Substitutions in a helical minibinder directed at a bacterial putative N-acetylmannosaminyltransferase

The starting design was a 66-residue minibinder whose two helices, joined by an acidic loop, lay against a largely helical surface near the C-terminus of a putative bacterial N-acetylmannosaminyltransferase. All structures and outcomes described here come from computation, and no affinity was measured.

Target sequence: MNDRRINVLGVGISVLTLDTAIDAINEAIAAGRQGYVTVTGVHGISECQRDPELKRIHNASLLSTPDGMPLTWLGRLQGLGPAEMDRVYGPDLMLRIFAAGQKTADHPKGLKHYLMGGGEGVAEILRGKLLTRFPNAEIVGIQTPPFRPLTTEEEFEFVAELNRLRPDCLWVGLSTPKQERFMADLLSRYGAESTGPLKLPAPLVMFGVGAAFDFHAGLVPQAPRWIQRAGMEWGYRLAKEPRRLWRRYLTNNPLFLARIAMQLSGLKKYELHELPASKVQS

Starting binder sequence: MSLKEKLKKKVKKFFGKEFEKLIKKYEKILEEADDDDDEEFARKMFNIFGQFFSLSFNFFFILSLL

Predicted complex (target, then binder):
Amino acid sequence: MNDRRINVLGVGISVLTLDTAIDAINEAIAAGRQGYVTVTGVHGISECQRDPELKRIHNASLLSTPDGMPLTWLGRLQGLGPAEMDRVYGPDLMLRIFAAGQKTADHPKGLKHYLMGGGEGVAEILRGKLLTRFPNAEIVGIQTPPFRPLTTEEEFEFVAELNRLRPDCLWVGLSTPKQERFMADLLSRYGAESTGPLKLPAPLVMFGVGAAFDFHAGLVPQAPRWIQRAGMEWGYRLAKEPRRLWRRYLTNNPLFLARIAMQLSGLKKYELHELPASKVQS
Amino acid sequence: MSLKEKLKKKVKKFFGKEFEKLIKKYEKILEEADDDDDEEFARKMFNIFGQFFSLSFNFFFILSLL
């Protein structure tokens, strides 16, 4: 499995394309691995600068996919062309894994999926739309969690349900940083190396996909593809929801650029202290 | 190391410290943001961007003299 990463403000961002991300995920599932994938963009990296635990979580991921075009441009500065590193957008990753994991004559044992997240009713709608688009896909369960952390009993029930249903892929449709914390906590408390008796099934790859639930359920429109490729998606979203998003972008984007300028100029070093869990286990 | 290289290293160290101070100011503005109305938040952002621009100009100007 390719586990090369570039260092972006102390957060390791995986060097991959959508195709190589899919290959790495399929390889991890075939190997019986447990882990999580963070879909990491500027917002997530900025949160990591204020939250060392979140930084550790991203660096311990199976993959930290480059969710935004700016991360691929940083790859270009290190000589990584589009064939080596390109945007791995969470909504696209979800559709591609579902498409590739369908039962076929060549793969009669397809991937099993579990959907966890979204607002009330969203996971049900998403399931219907995914199965319409990918009729040979298998969704073994869905859940809409409460808008609070799960209790210990609720966690135990969820892990027990995962063991009954044995999904290969768990799709977490919460928000950053809630979804990343949820996945890391679940792995830490119930992974193969945890101390308790209740364990997650293996394989299990968890995905923090944020707004993909709302996008693919048809509740929120996505930016046109040419805007996404131009790196203008932030402007498109800002134009649609200026009151909600303008503070968020002024909170994260200019500070991100200032920190990147400090890193690239050598005025400040950001060390990548933690290895991804896959590198350590390999 | 030449005298030029030693001077450049000292200039970079000084400006690195000054940029860190601005980053800390920015972080403080973000901590206060929930208590600020939109006009006050925008004013603080305009001021901090001005300070970054000024510091960057001085940094590159002085570095260009070496």

At one end of the site, the binder's Lys12, Phe19 and Phe59 met the target's Leu267, and its Glu20 paired with Lys268. In the middle, Ile23, Tyr26, Met45, Phe49 and Phe52 covered a nonpolar stretch of the target, while Glu27 paired with the target's Arg259. At the other end, the binder's loop and the start of its second helix gathered around the target's Trp246 and Arg247. Each round altered the best design so far, called the parent; substitutions always refer to the binder.

Round 1 introduced p.Phe19Gly+p.Phe41Val, and predicted binding was much weaker. In the parent, Phe19 of the first helix rested on the target's Met262 and Leu267, and Phe41 of the second on Trp246, Arg247 and Leu250. The variant could not be placed reliably. Loss of nonpolar bulk at both ends is a likely cause, and glycine may also have loosened the helix.

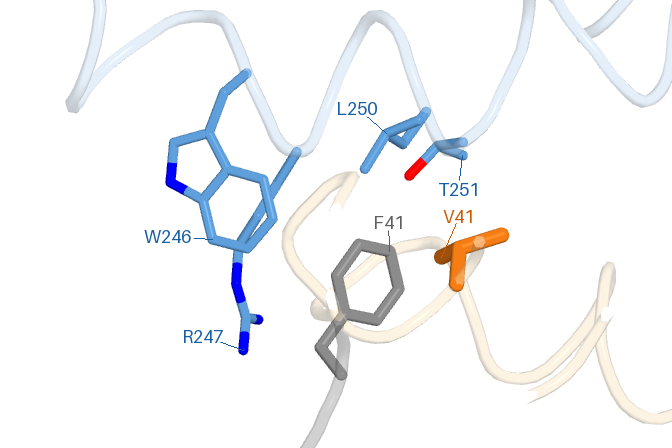
The p.Phe41Val site, overlaid on the parent's pose near target Trp246, Arg247, Leu250 and Thr251, with the old side chain gray, the new one orange and target residues blue. Only one of the repeated predictions is pictured each time, with dashes for its possible hydrogen bonds; the text goes by what most predictions agree on, which may be fewer bonds.

In round 2, p.Tyr26Leu+p.Glu27Gln was predicted to impair binding. Tyr26 had lain against the target's Pro254 and Leu255 and hydrogen-bonded to the backbone of Leu250. Leucine has no hydroxyl for that bond, and glutamine lacks the charge with which Glu27 engaged Arg259. Either loss could have mattered, but no dependable pose was available for inspection.

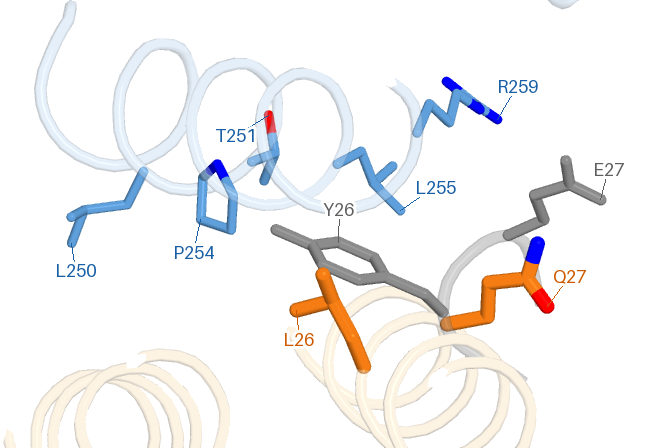
The p.Tyr26Leu+p.Glu27Gln sites with target Leu250, Pro254, Leu255 and Arg259.

Round 3 combined p.Ile23Leu+p.Ile48Val+p.Phe49Tyr, and the modelled interaction became weaker. Ile23 had touched the target's Leu255 and Arg259, Phe49 had touched Leu250 and Pro254, and Ile48 had no consistent partner on the target. The variant's position was uncertain; altered branching at 23, or a hydroxyl brought to a nonpolar patch at 49, may have disturbed the fit.

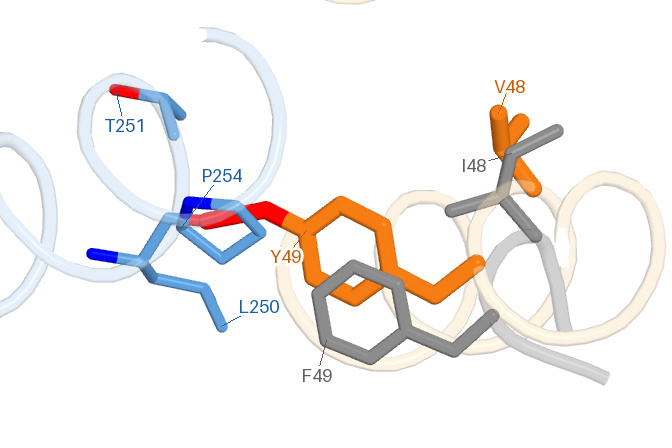
The p.Phe49Tyr and p.Ile48Val sites with target Leu250, Thr251 and Pro254.

With p.Leu30Met+p.Asp34Val in round 4, predicted binding was essentially unchanged. Met30 kept the leucine's contact with the target's Thr251 and also reached Leu255, while Val34 gave up a marginal contact with Arg247. The binder's Tyr26 and Phe41 now touched Thr251 too, but this extra packing brought no evident benefit, and the starting design remained the parent.

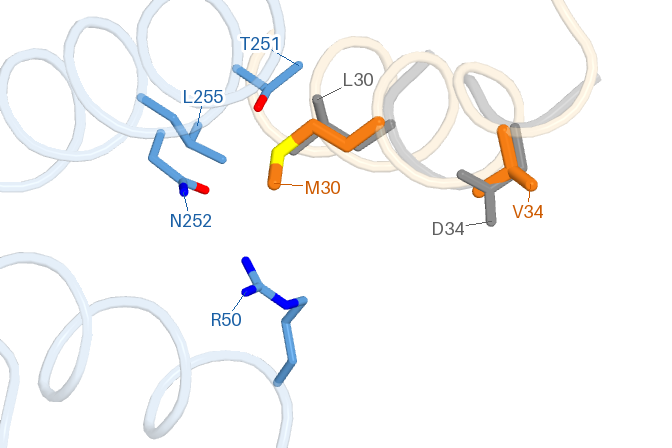
The p.Leu30Met+p.Asp34Val sites with target Arg50, Thr251, Asn252 and Leu255.

Round 5, p.Glu27Ser+p.Phe41Ala+p.Phe59Glu, was predicted to weaken binding greatly. It removed the charge facing the target's Arg259, stripped away the ring beside Trp246, and put a carboxylate where a ring had met Leu267. No reliable complex emerged, and any of these changes could have contributed.

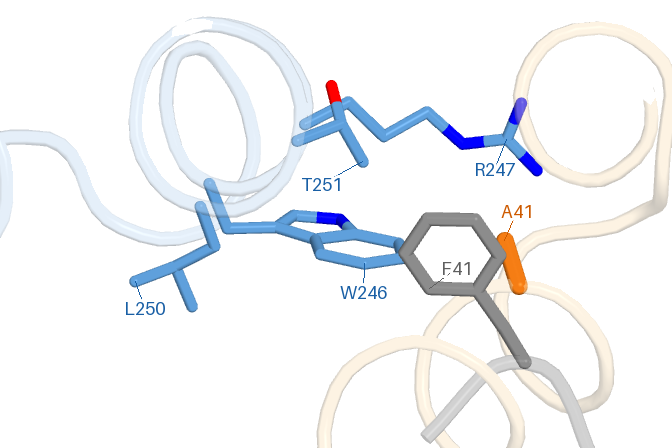
The p.Phe41Ala site with target Trp246, Arg247, Leu250 and Thr251.

Round 6 brought p.Leu30Arg+p.Asp36Leu+p.Phe41Leu, and predicted binding was much stronger. Leu41 stayed against the target's Trp246 and Arg247 but exchanged Leu250 for Thr251. In the loop, Leu36 preserved the hydrogen bond to Arg247, which uses the binder's backbone. Arg30 kept its contact with Thr251 and lay against the target's Arg50 despite their like charges. The binder's Glu27 gained a salt bridge to Arg50, perhaps offsetting that repulsion, and Tyr26 reached Thr251. No single substitution could be credited, and all were carried into the new parent.

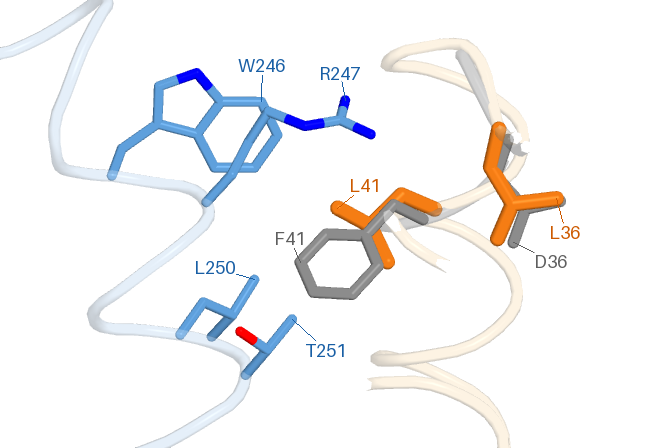
The p.Phe41Leu and p.Asp36Leu sites with target Trp246, Arg247, Leu250 and Thr251.

In round 7, p.Arg30Ile+p.Leu41Phe+p.Phe49Trp weakened the modelled interaction. Ile30 still touched the target's Arg50 and Thr251, but Glu27 lost its bridge to Arg50. Phe41 regained Leu250, whereas Trp49 lost it and kept only Pro254. New contacts from Ile23 to Met262 and from the Asp37 backbone to Arg247 evidently did not compensate. The lost bridge and the bulkier ring at 49 were both plausible causes.

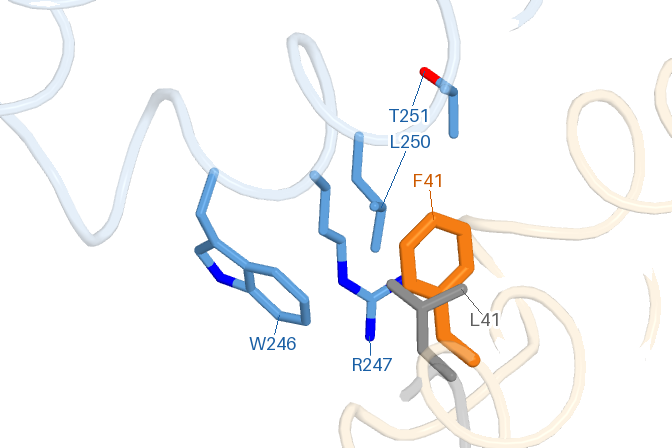
The p.Leu41Phe site with target Trp246, Arg247, Leu250 and Thr251.

Round 8 tested p.Asp38Glu+p.Phe49Trp+p.Phe59Trp, which was predicted to impair binding severely. Asp38, early in the second helix, had packed against the target's Trp246 and formed a salt bridge with Arg247; the longer glutamate only grazed Arg247. Trp49 again lost Leu250, and Leu41 lost Thr251. Although Trp59 added the target's Ser265, Lys12 added Gly266 and Ile23 added Met262, these gains seemed a poor exchange. The behaviour of Glu38 suggested that length mattered there as well as charge.

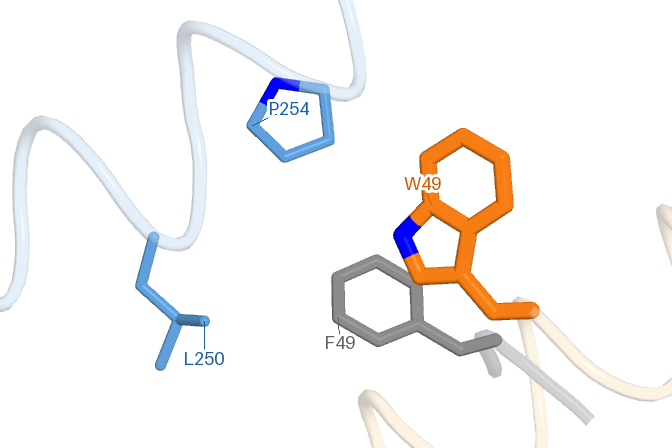
The p.Phe49Trp site with target Leu250 and Pro254.

After p.Glu20Val+p.Tyr26Leu in round 9, the modelled interaction was far weaker. Valine could not reproduce the salt bridge from Glu20 to the target's Lys268, and leucine again removed the hydroxyl that bonded to the Leu250 backbone. The pose was unresolved, so the cost of losing these polar anchors remained an inference.

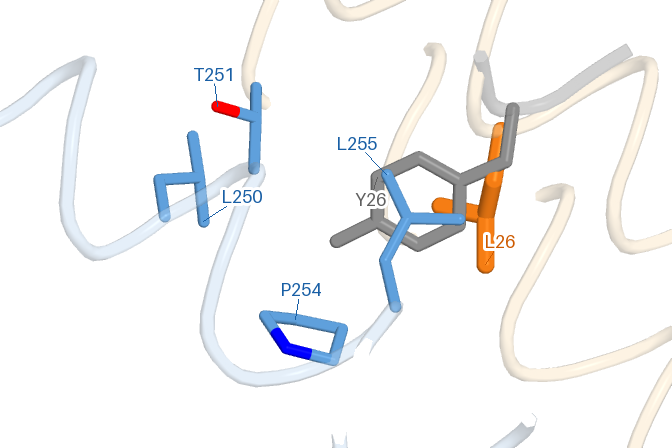
The p.Tyr26Leu site with target Leu250, Thr251, Pro254 and Leu255.

Round 10 made p.Arg30Leu+p.Ala33Gly, and predicted binding was weaker. Gly33 retained the alanine's backbone hydrogen bond to the target's Arg247, and Leu30 touched only Thr251. Glu27 lost Arg50 and Ile23 lost Arg259, although Tyr26 gained backbone partners at Thr251 and Leu255, and Met45 reached Thr251. As in round 7, the bridge to Arg50 disappeared along with Arg30, suggesting that the arginine helped to arrange it. Glycine's flexibility may have added to the cost.

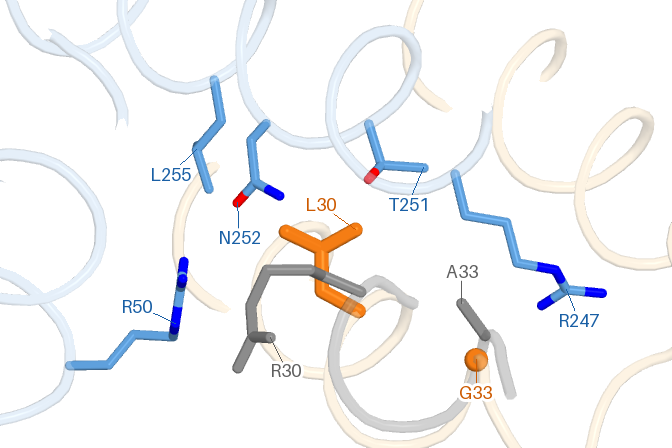
The p.Arg30Leu+p.Ala33Gly sites with target Arg50, Arg247, Thr251, Asn252 and Leu255.

Round 11, p.Ala42Leu+p.Met45Ile, was predicted to improve binding. Both positions lay in the second helix. Ala42 had made no lasting contact with the target, whereas Leu42 reached Trp246, and Ile45 took over the methionine's contact with Leu250. Fuller burial of the tryptophan was a reasonable explanation, though the less flexible isoleucine may also have helped. This variant became the parent.

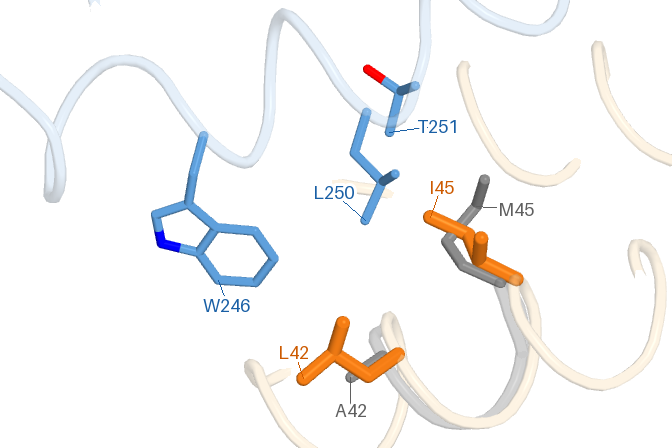
The p.Met45Ile and p.Ala42Leu sites with target Trp246, Leu250 and Thr251.

In round 12, p.Lys12Asn+p.Phe59Tyr strengthened the modelled interaction. Position 12 in the first helix and position 59 in the second each touched the target's Leu267 both before and after, so the contacts did not explain the gain. Both substitutions were carried forward.

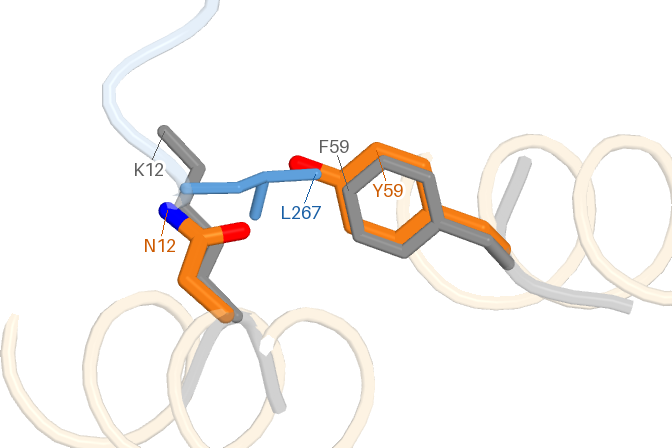
The p.Lys12Asn+p.Phe59Tyr sites with target Leu267.

For p.Glu27Leu+p.Ile45Thr, in round 13, predicted binding was much weaker. Glu27 had bridged the target's Arg50 and Arg259, which leucine cannot do, and threonine offered Leu250 a smaller, more polar partner than Ile45. No trustworthy pose was obtained, but both changes appeared chemically ill-suited to their surroundings.

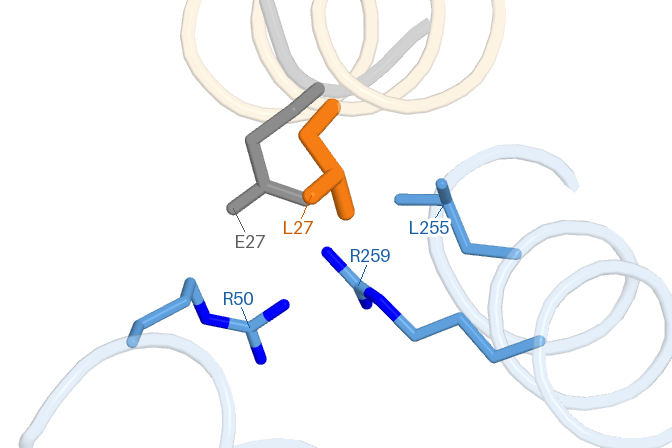
The p.Glu27Leu site, overlaid on the parent's pose near target Arg50, Leu255 and Arg259.

Round 14 introduced p.Gly16Leu+p.Tyr26Asn and was predicted to weaken binding substantially. Gly16 in the first helix had only brushed the target's Met262 and Leu267, and leucine may have crowded them. Asparagine can hydrogen-bond, but was probably too short to reach the Leu250 backbone or cover Pro254 and Leu255 as Tyr26 had. The variant again lacked a reliable placement.

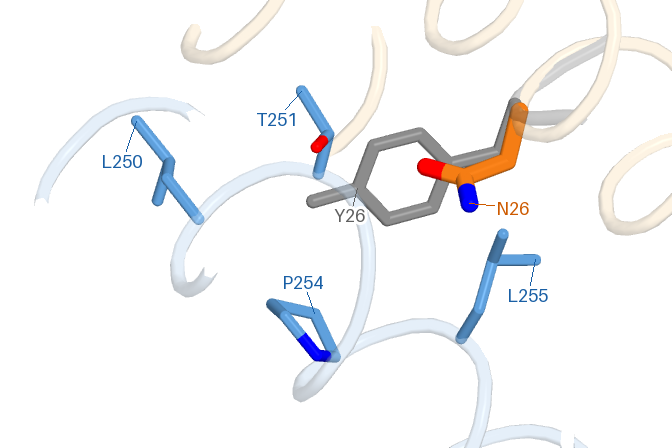
The p.Tyr26Asn site, overlaid on the parent's pose near target Leu250, Thr251, Pro254 and Leu255.

The best design overall was that of round 12, carrying p.Lys12Asn+p.Leu30Arg+p.Asp36Leu+p.Phe41Leu+p.Ala42Leu+p.Met45Ile+p.Phe59Tyr. Its interface was modelled with confidence, and its predicted binding was much stronger than that of the starting design.

Final binder sequence: MSLKEKLKKKVNKFFGKEFEKLIKKYEKIREEADDLDDEELLRKIFNIFGQFFSLSFNYFFILSLL

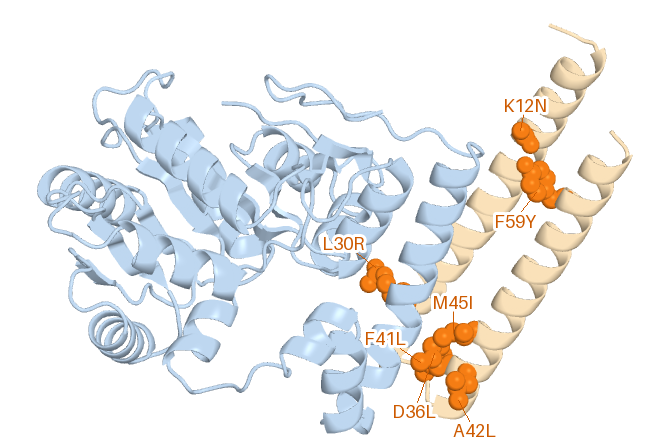
The whole final complex, with the target pale blue, the binder pale orange and side chains that differ from the start as orange spheres.

Taken together, the predictions favored a nonpolar face flanked by well-placed charges, although every round changed several residues and individual preferences remain inferences. On the binder, leucines at 41 and 42 suited the target's Trp246, isoleucine at 45 suited Leu250, and phenylalanines at 49 and 52 covered Pro254 and Ala258. Ile23 met Ala258 and Arg259, Phe19 met Met262 and Leu267, and Asn12 and Tyr59 also met Leu267. Tyr26 supplied both a ring for Pro254 and Leu255 and a hydroxyl for the Leu250 backbone.

The target's basic residues favored acidic partners: Glu20 for Lys268, Asp38 for Arg247, and Glu27 for Arg259 and Arg50, with Arg30 alongside. Arg247 also bonded to the binder's backbone at 33, 36 and 37. The predictions disfavored variants that replaced Tyr26, neutralized Glu20 or Glu27, lengthened Asp38, exchanged Arg30 for isoleucine or leucine, shrank position 19 to glycine or 41 below leucine, enlarged 16 or 49, or placed threonine at 45 or glutamate or tryptophan at 59.